Side-chain variants of a minibinder against a halobacterial lipoyl-binding domain

The starting design was a helical minibinder of 94 residues that laid its third and fourth helices across the strands and loops of a lipoyl-binding domain-containing protein from Halobacteria. All structures were predicted, and every reported effect reflects a computed assessment of the interface rather than a measurement.

Target sequence, possibly one domain of the full protein: MSDEIVAVESETVWPADSDDVEEAIVSSWFVREGTAVTEGDPIAEIQIEKVSLDVPAPATGEIHELLVDEQGEFERGDTLARISTDQ

Starting binder sequence: SPSLPDREDLREIAERLERLREAAGRGLYYDEEFEELFRRFLEVFRRYGEGEMIEKFYRYFARKIEEARGDPEALREVYRTKMRIFRNYAIILQ

Computed backbone of the complex, before any changes:
């Protein structure tokens, strides 16, 4: 069995009504590298302007990398994390 | 790596959280038992520098439960997820 990497893409969680906003902050990580996650689990909370949103795990697996620091800024389209899947 | 007494505490906590997850699947929510487990859980995680993260998860789930109030299926799912996530952290820190 080989591991595959699934990216946590900021584009997939970007709200439709925030088309004019290009930046966000990771307000909290709920995981660290090595954390086991199930698809749908909240892994982060981000803040886009005055709105807080949760970021769900896009796959079941293990957090491989966190690419944005807590309180760090990122742009729409950035990868936030990478998950190693069990399959 | 946590000390042996802390690992033993986390193992017990993980077992009780699994029972709470199973109960949540049946719509039975033992909030007082969870709060007691959470205090012990948080105390351990604070010793290893992870208390702030655990408190943020606690507040997140408190909010999600409030949002699901009045929708029994949604509420059941939030509680099951809450117990699973805290149990996973109890396992991982060991």
């Amino acid at each position: 069995m080989s591991d595959e990497i699934v990216a946590v893409e900021s584009e997939t969680v970007w709200p439709a009504d925030s088309d004019d906003v290009e930046e966000a902050i990771v307000s909290s990580w709920f995981v660290r590298e090595g954390t086991a996650v199930t698809e749908g689990d909240p892994i982060a909370e981000i803040q886009i302007e005055k709105v807080s949103l949760d970021v769900p795990a896009p796959a079941t697996g293990e957090i491989h990398e966190l690419l944005v620091d807590e309180q760090g800024e990122f742009e729409r389209g950035d990868t936030l994390a990478r998950i190693s899947t069990d399959q | 790596s946590p000390s042996l007494p802390d690992r033993e505490d986390l193992r017990e906590i993980a077992e009780r959280l699994e029972r709470l997850r199973e109960a949540a699947g049946r719509g039975l929510y033992y909030d007082e038992e969870f709060e007691e487990l959470f205090r012990r859980f948080l105390e351990v995680f604070r010793r290893y520098g992870e208390g702030e993260m655990i408190e943020k998860f606690y507040r997140y789930f408190a909010r999600k439960i409030e949002e699901a109030r009045g929708d029994p299926e949604a509420l059941r799912e939030v509680y099951r997820t809450k117990m699973r996530i805290f149990r996973n952290y109890a396992i991982i820190l060991q």

Helix 3 of the binder gathered M53, K56, F57 and Y60 around F30, an aromatic loop residue of the target. Y60 also rested on target P42 and hydrogen-bonded to target D54. Around this patch, binder E50, K56, R63 and K64 formed salt bridges with target R32, E70, E45 and D54, respectively. On helix 4, R84 paired with target D41, I85 lay against target D41 and P42, Y89 hydrogen-bonded to the backbone of target F30, and I92 covered target T35 and A36. Each round tested a binder mutation against the incumbent, the best design up to that point.

Round 1 tested E50Q on helix 3, which was predicted to be deleterious. The glutamate had lain against target R32 and formed a salt bridge with it. Glutamine has a similar shape but no charge, so loss of the ion pair may have contributed in this background. The variant could not be placed reliably on the target, however, and the cause remained uncertain. The starting design stayed the incumbent.

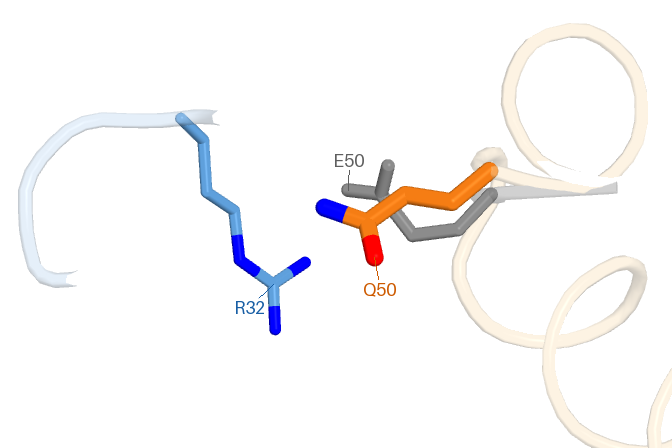
E50Q is shown near target R32, with the variant overlaid on the earlier design's pose, the old side chain in gray, the new one in orange and the target residue in blue. Only one of the repeated predictions is pictured each time, with dashes for its possible hydrogen bonds; the description keeps to bonds found in a majority of the models.

In round 2, I92V on helix 4 was predicted to be neutral. Isoleucine had covered the target strand residues T35 and A36, whereas valine, shorter by a carbon, only grazed A36. The packing that was given up appeared to be worth little, and the mutation was not carried forward.

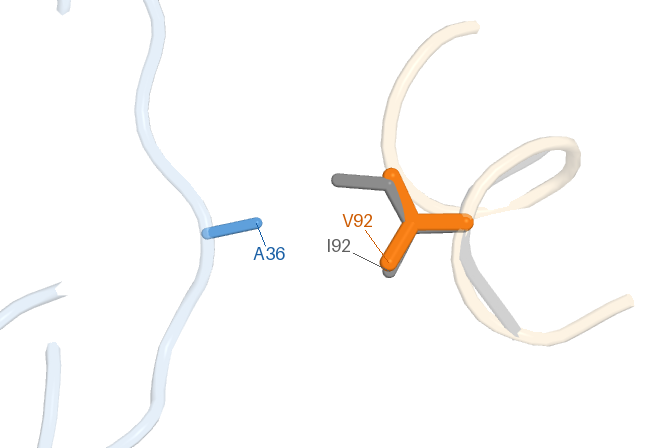
I92V is shown beside target A36, with the old binder overlaid on the new pose.

Round 3 introduced F57A on helix 3, and predicted affinity was higher. The binder's phenylalanine had pressed against target F30, which alanine scarcely reached, and binder I92 also lost its contact with target A36. The contacts alone therefore did not explain the gain. One possibility is that a large ring crowded a site already lined by binder M53 and Y60. The F57A variant became the incumbent.

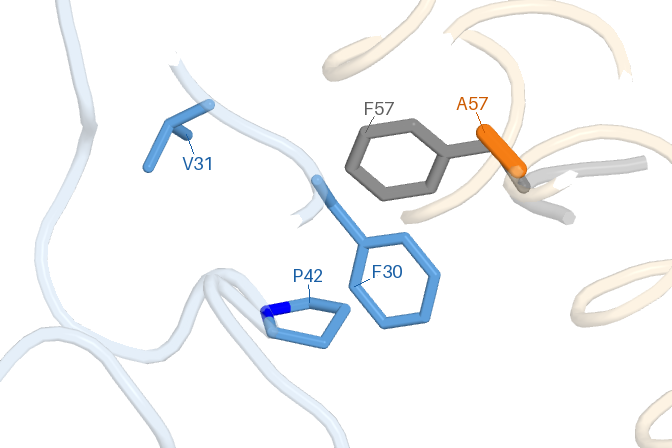
F57A is shown with target F30, V31 and P42.

N88H on helix 4, tested in round 4, was predicted to be tolerated, with no clear gain. Asparagine had made only glancing contact with target A36. The larger histidine settled against that residue, and binder E50 picked up packing against target R32. These additions did not translate into an advantage, so N88 was retained.

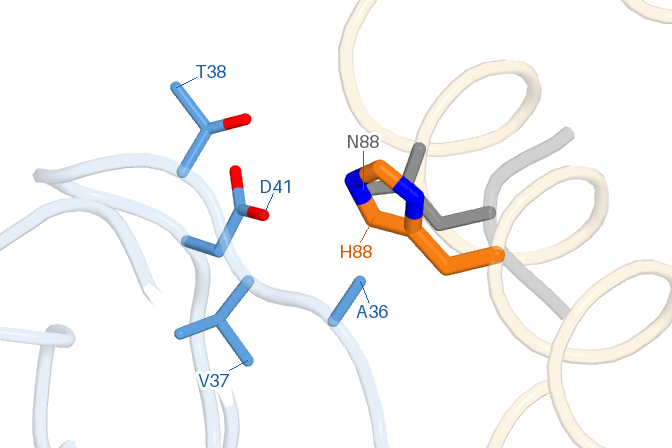
N88H is shown with target A36, V37, T38 and D41.

In round 5, Y89N on helix 4 was predicted to be strongly beneficial. Tyrosine had hydrogen-bonded to the backbone of target F30. Asparagine preserved that bond and added one to target T35, as suits an amide that can both donate and accept. On helix 3, binder E50, K56 and A57 gained packing against target R32, S28 and F30, respectively. Binder E52 moved away from the like charge of target E70, while binder I85 lost contact with target P42. A shorter side chain reaching the same backbone plausibly let the helices sit more snugly. The incumbent became F57A+Y89N.

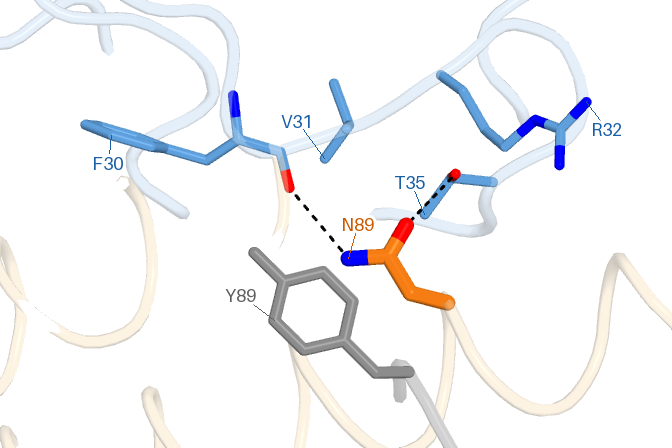
Y89N is shown with target F30, V31, R32 and T35.

Round 6 examined I85Y on helix 4, for which predicted affinity was lower. Isoleucine had rested on target D41, whereas tyrosine lay against target F30 and hydrogen-bonded to its backbone. At the same time, binder K56, A57 and T81 lost their packing against target S28, F30 and P42, respectively. The bulky ring seemed to make its own contacts at the expense of the surrounding fit, and I85 was kept.

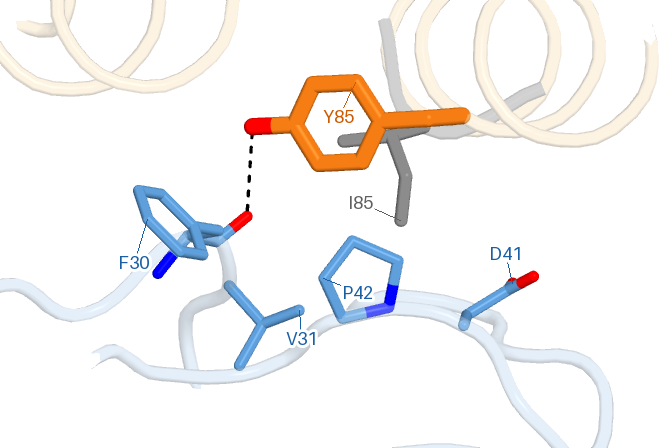
I85Y is shown with target F30, V31, D41 and P42.

The reversion A57F in round 7 was predicted to be severely damaging. Both alanine and phenylalanine contacted target F30 in this background, and the variant even restored packing between binder I85 and target P42. No lost contact accounted for the penalty. The result nevertheless agreed with round 3 and supported the inference that the space beside F30 suited a small side chain. A57 remained in the incumbent.

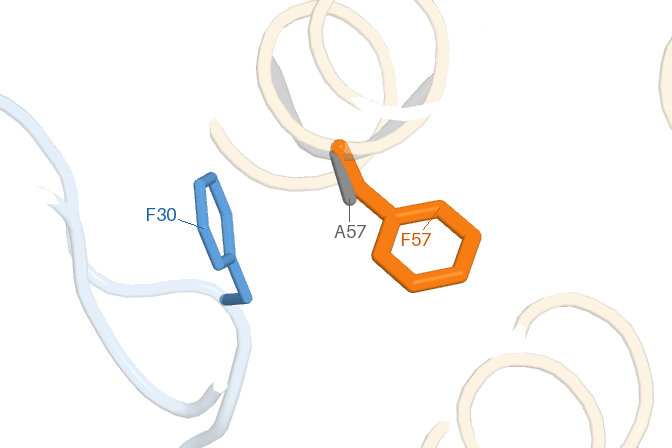
A57F is shown next to target F30.

In round 8, N88V was predicted to be deleterious. In the incumbent of this stage, N88 lay against target A36 and hydrogen-bonded to its backbone. Valine, whose side chain cannot make that bond, touched target T35 instead. The neighboring binder N89 lost its hydrogen bond to T35, and binder M53 and R84 lost packing against target F30 and T38, respectively. Disruption of the polar contacts along this strand was a likely cause, and the mutation was dropped.

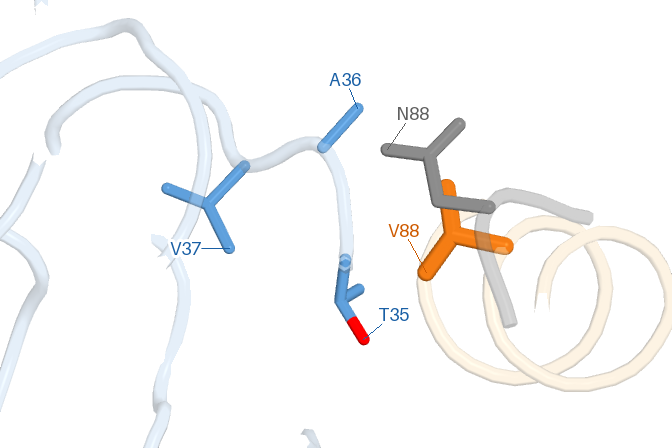
N88V is shown with target T35, A36 and V37.

Round 9 tested Y60L on helix 3, and predicted affinity was much lower. Tyrosine had spanned target F30, P42 and D54, with a hydrogen bond to the aspartate. Leucine kept the nonpolar contacts with F30 and P42 but no longer engaged D54. Binder T81 also left target P42, and binder E52 approached the negatively charged target E70. New packing of binder K56 on target F30 and binder K64 on target P42 did not compensate. Tyrosine, which was retained, probably suited the site because its ring covered the hydrophobic patch while its hydroxyl reached the acidic edge.

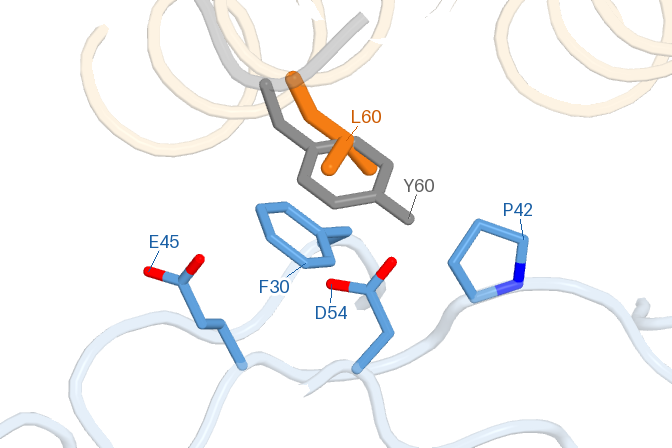
Y60L is shown with target F30, P42, E45 and D54.

I92A, the mutation in round 10, was predicted to be highly advantageous. By then isoleucine lay against target R32, G34 and T35. Alanine maintained all of that packing, and its backbone formed a hydrogen bond with R32. The methyl side chain presumably let the end of helix 4 approach the target more closely, something the branched valine of round 2 may have been too large to allow in its earlier background. The gain came even though binder E52 moved near target E70 and binder R84 lost packing against target T38. The incumbent became F57A+Y89N+I92A.

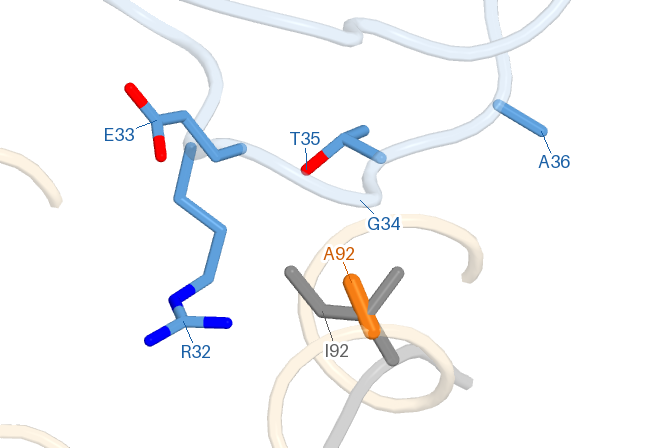
I92A is shown with target R32, E33, G34, T35 and A36.

In round 11, N88Y was predicted to be damaging. Tyrosine lay across target A36 and V37 and hydrogen-bonded to target T38, against which binder R84 packed again. However, the asparagine's bond to the A36 backbone was gone, and binder A92 lost both its backbone bond to target R32 and its contact with target G34. As with valine, giving up the bond to A36 coincided with a disturbance further along helix 4, suggesting that N88 helped position that segment. The incumbent was unchanged.

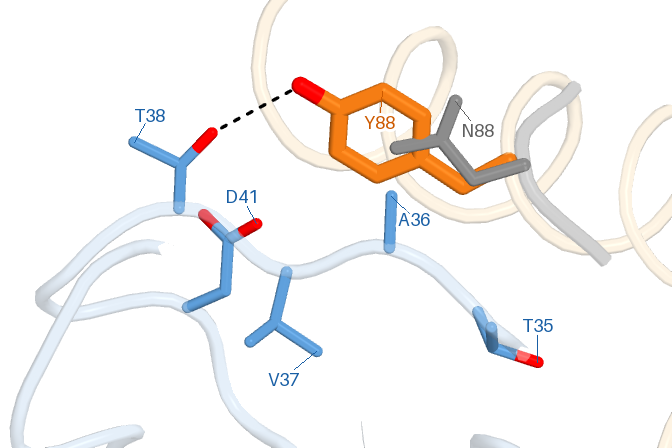
N88Y is shown with target T35, A36, V37, T38 and D41.

Round 12 introduced E50L, which was predicted to be neutral. Leucine continued to lie against target R32 but could not form the salt bridge. Binder A92 lost its packing and backbone bond with R32, while binder R84 regained packing against target T38. The charge at position 50 thus appeared dispensable in this background, and the penalty for E50Q in the starting design could not be read as a general need for an acid. E50 was kept.

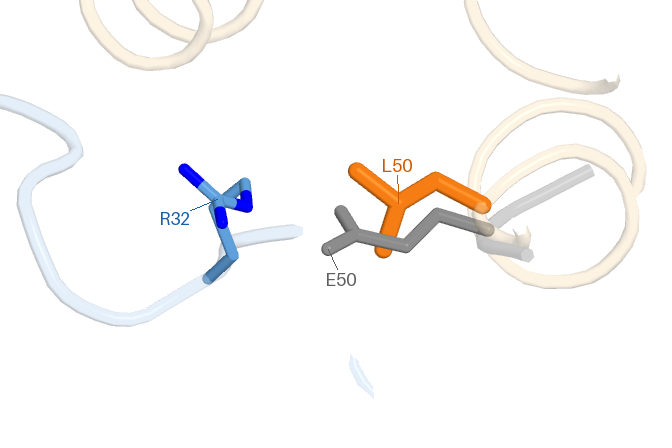
E50L is shown beside target R32.

For K56H on helix 3, in round 13, predicted affinity was essentially unchanged. Lysine had hydrogen-bonded to the backbone of target S27, contacted target S28 and E70, and formed a salt bridge with E70. Histidine gave up S27 and E70 but stayed against S28 and hydrogen-bonded to it, while binder M53 gained contact with target W29. The new interactions may have balanced the lost ones. The mutation was not adopted.

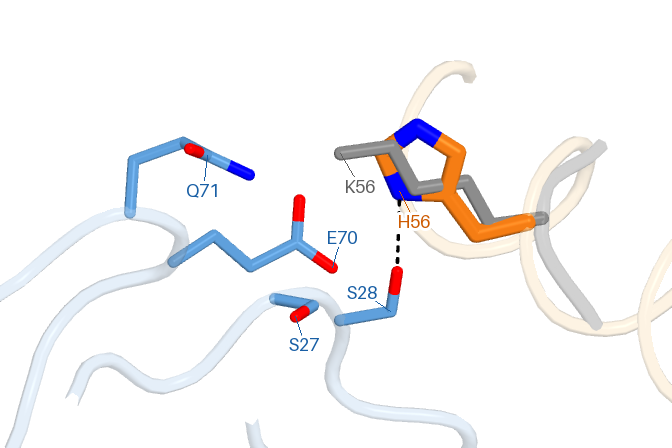
K56H is shown with target S27, S28, E70 and Q71.

In round 14, K56Q was predicted to be tolerated, without benefit. Of the lysine's interactions, glutamine retained only the packing against target S28. Because no replacement bond appeared, the result suggested that the salt bridge to target E70 and the bond to target S27 contributed little on balance. This is common for exposed polar interactions, which compete with water. Lysine stayed in place.

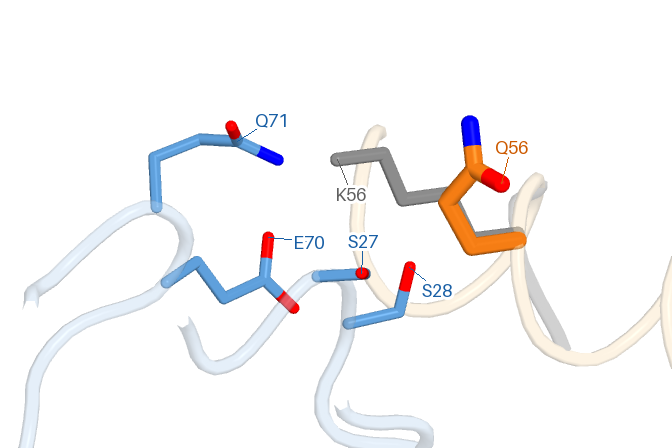
K56Q is shown with target S27, S28, E70 and Q71.

Round 15 tested the reversion N89Y, which was predicted to be strongly deleterious. Tyrosine still bonded to the backbone of target F30 and packed against F30 and T35, but the hydrogen bond to T35 disappeared. Binder K56 disengaged from target S27 and S28, and binder A57 from target F30, although binder I85 regained target P42. These changes largely mirrored round 5 and were consistent with the long ring holding part of helix 3 away from the target. N89 was retained.

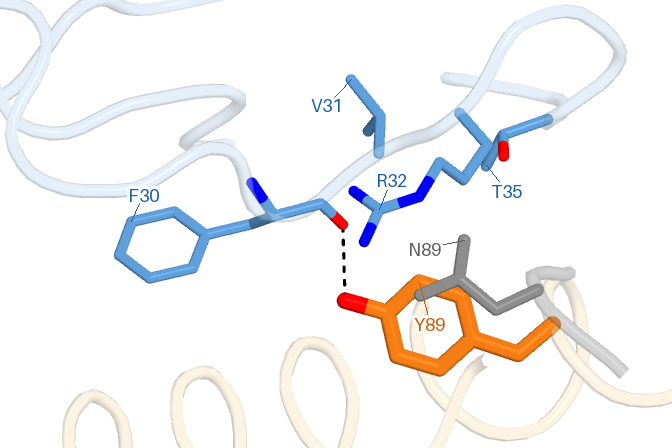
N89Y is shown with target F30, V31, R32 and T35.

With A92Y in round 16, predicted affinity was lower. Tyrosine contacted target R32, G34 and T35, as alanine had, but the binder backbone no longer bonded to R32. Binder N89 also lost its hydrogen bond to target T35, while binder R84 gained packing against target T38. Like isoleucine, the large side chain probably prevented the close approach that alanine allowed, and A92 was kept.

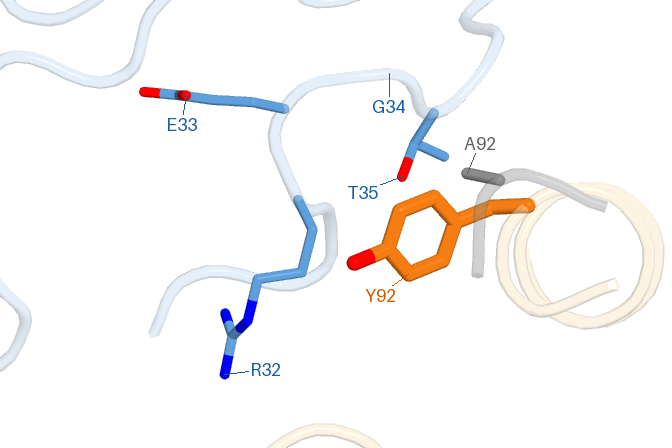
A92Y is shown with target R32, E33, G34 and T35.

In round 17, K56L was predicted to be severely damaging. Lysine had engaged target S27, S28 and E70, but no dependable binding geometry emerged for the leucine variant, so its contacts could not be compared. Loss of charge was an unlikely explanation by itself, since histidine and glutamine had been tolerated. A tentative reading is that this polar patch needed a partner capable of hydrogen bonding. The mutation was discarded.

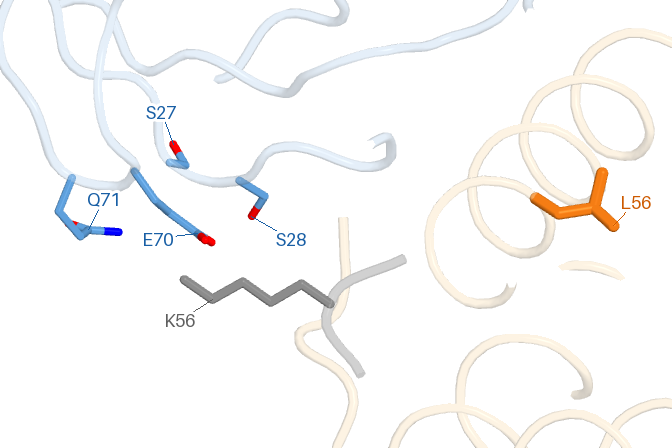
K56L is shown with target S27, S28, E70 and Q71, with the variant overlaid on the earlier design's pose.

Round 18 examined E50Y, which was predicted to be neutral. Tyrosine lay against target R32 and replaced the salt bridge with a hydrogen bond. Binder A92 lost its packing against R32, and binder R84 gained packing against target T38. Together with E50L, this suggested that quite different side chains could serve beside the arginine in this background. The incumbent kept E50.

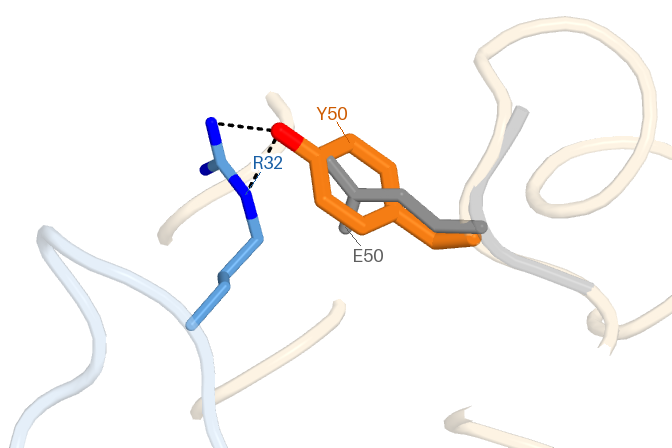
E50Y is shown next to target R32.

The best design overall was F57A+Y89N+I92A. Its predicted affinity was much higher than that of the starting design, and its interface was modelled with confidence. Each of its mutations replaced a larger side chain with a smaller one.

Final binder sequence: SPSLPDREDLREIAERLERLREAAGRGLYYDEEFEELFRRFLEVFRRYGEGEMIEKAYRYFARKIEEARGDPEALREVYRTKMRIFRNNAIALQ

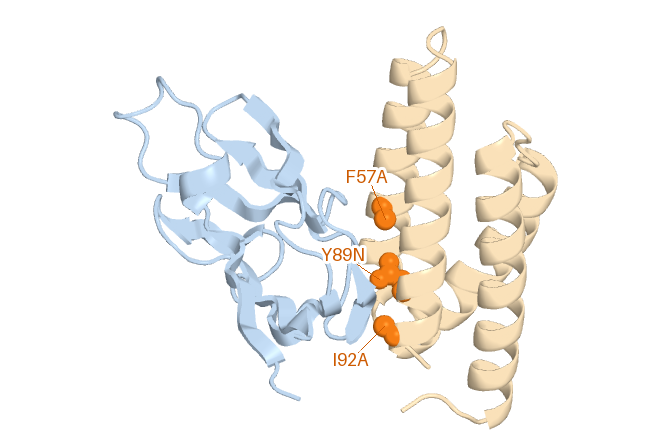
The whole final complex is shown with the target in pale blue, the binder in pale orange and the side chains that differ from the start as orange spheres.

Taken together, the predictions favored a binder that enclosed target F30 without crowding it and followed the adjoining R32 to A36 segment closely. On helix 3, this meant a small residue such as alanine at position 57 and a tyrosine at position 60 to span target F30, P42 and D54. On helix 4, it meant asparagines at positions 88 and 89, bonding to target T35 and the backbones of A36 and F30, and an alanine at position 92, whose backbone could reach target R32. Position 56 accepted the polar residues lysine, histidine and glutamine. Position 50 accepted glutamate, leucine or tyrosine in the final background, although glutamine was unfavorable in the starting one. Binder R63, K64 and R84 paired with target E45, D54 and D41 in both the starting and final models, but their contributions were not tested.

The predictions disfavored phenylalanine at binder position 57, tyrosine at 85, 88, 89 or 92, valine at 88, and leucine at 56 or 60. Several of these variants gained local contacts while losing others nearby. Apart from Y60, the modelled core of this interface was generally better served by compact side chains and well-placed hydrogen bonds than by added bulk.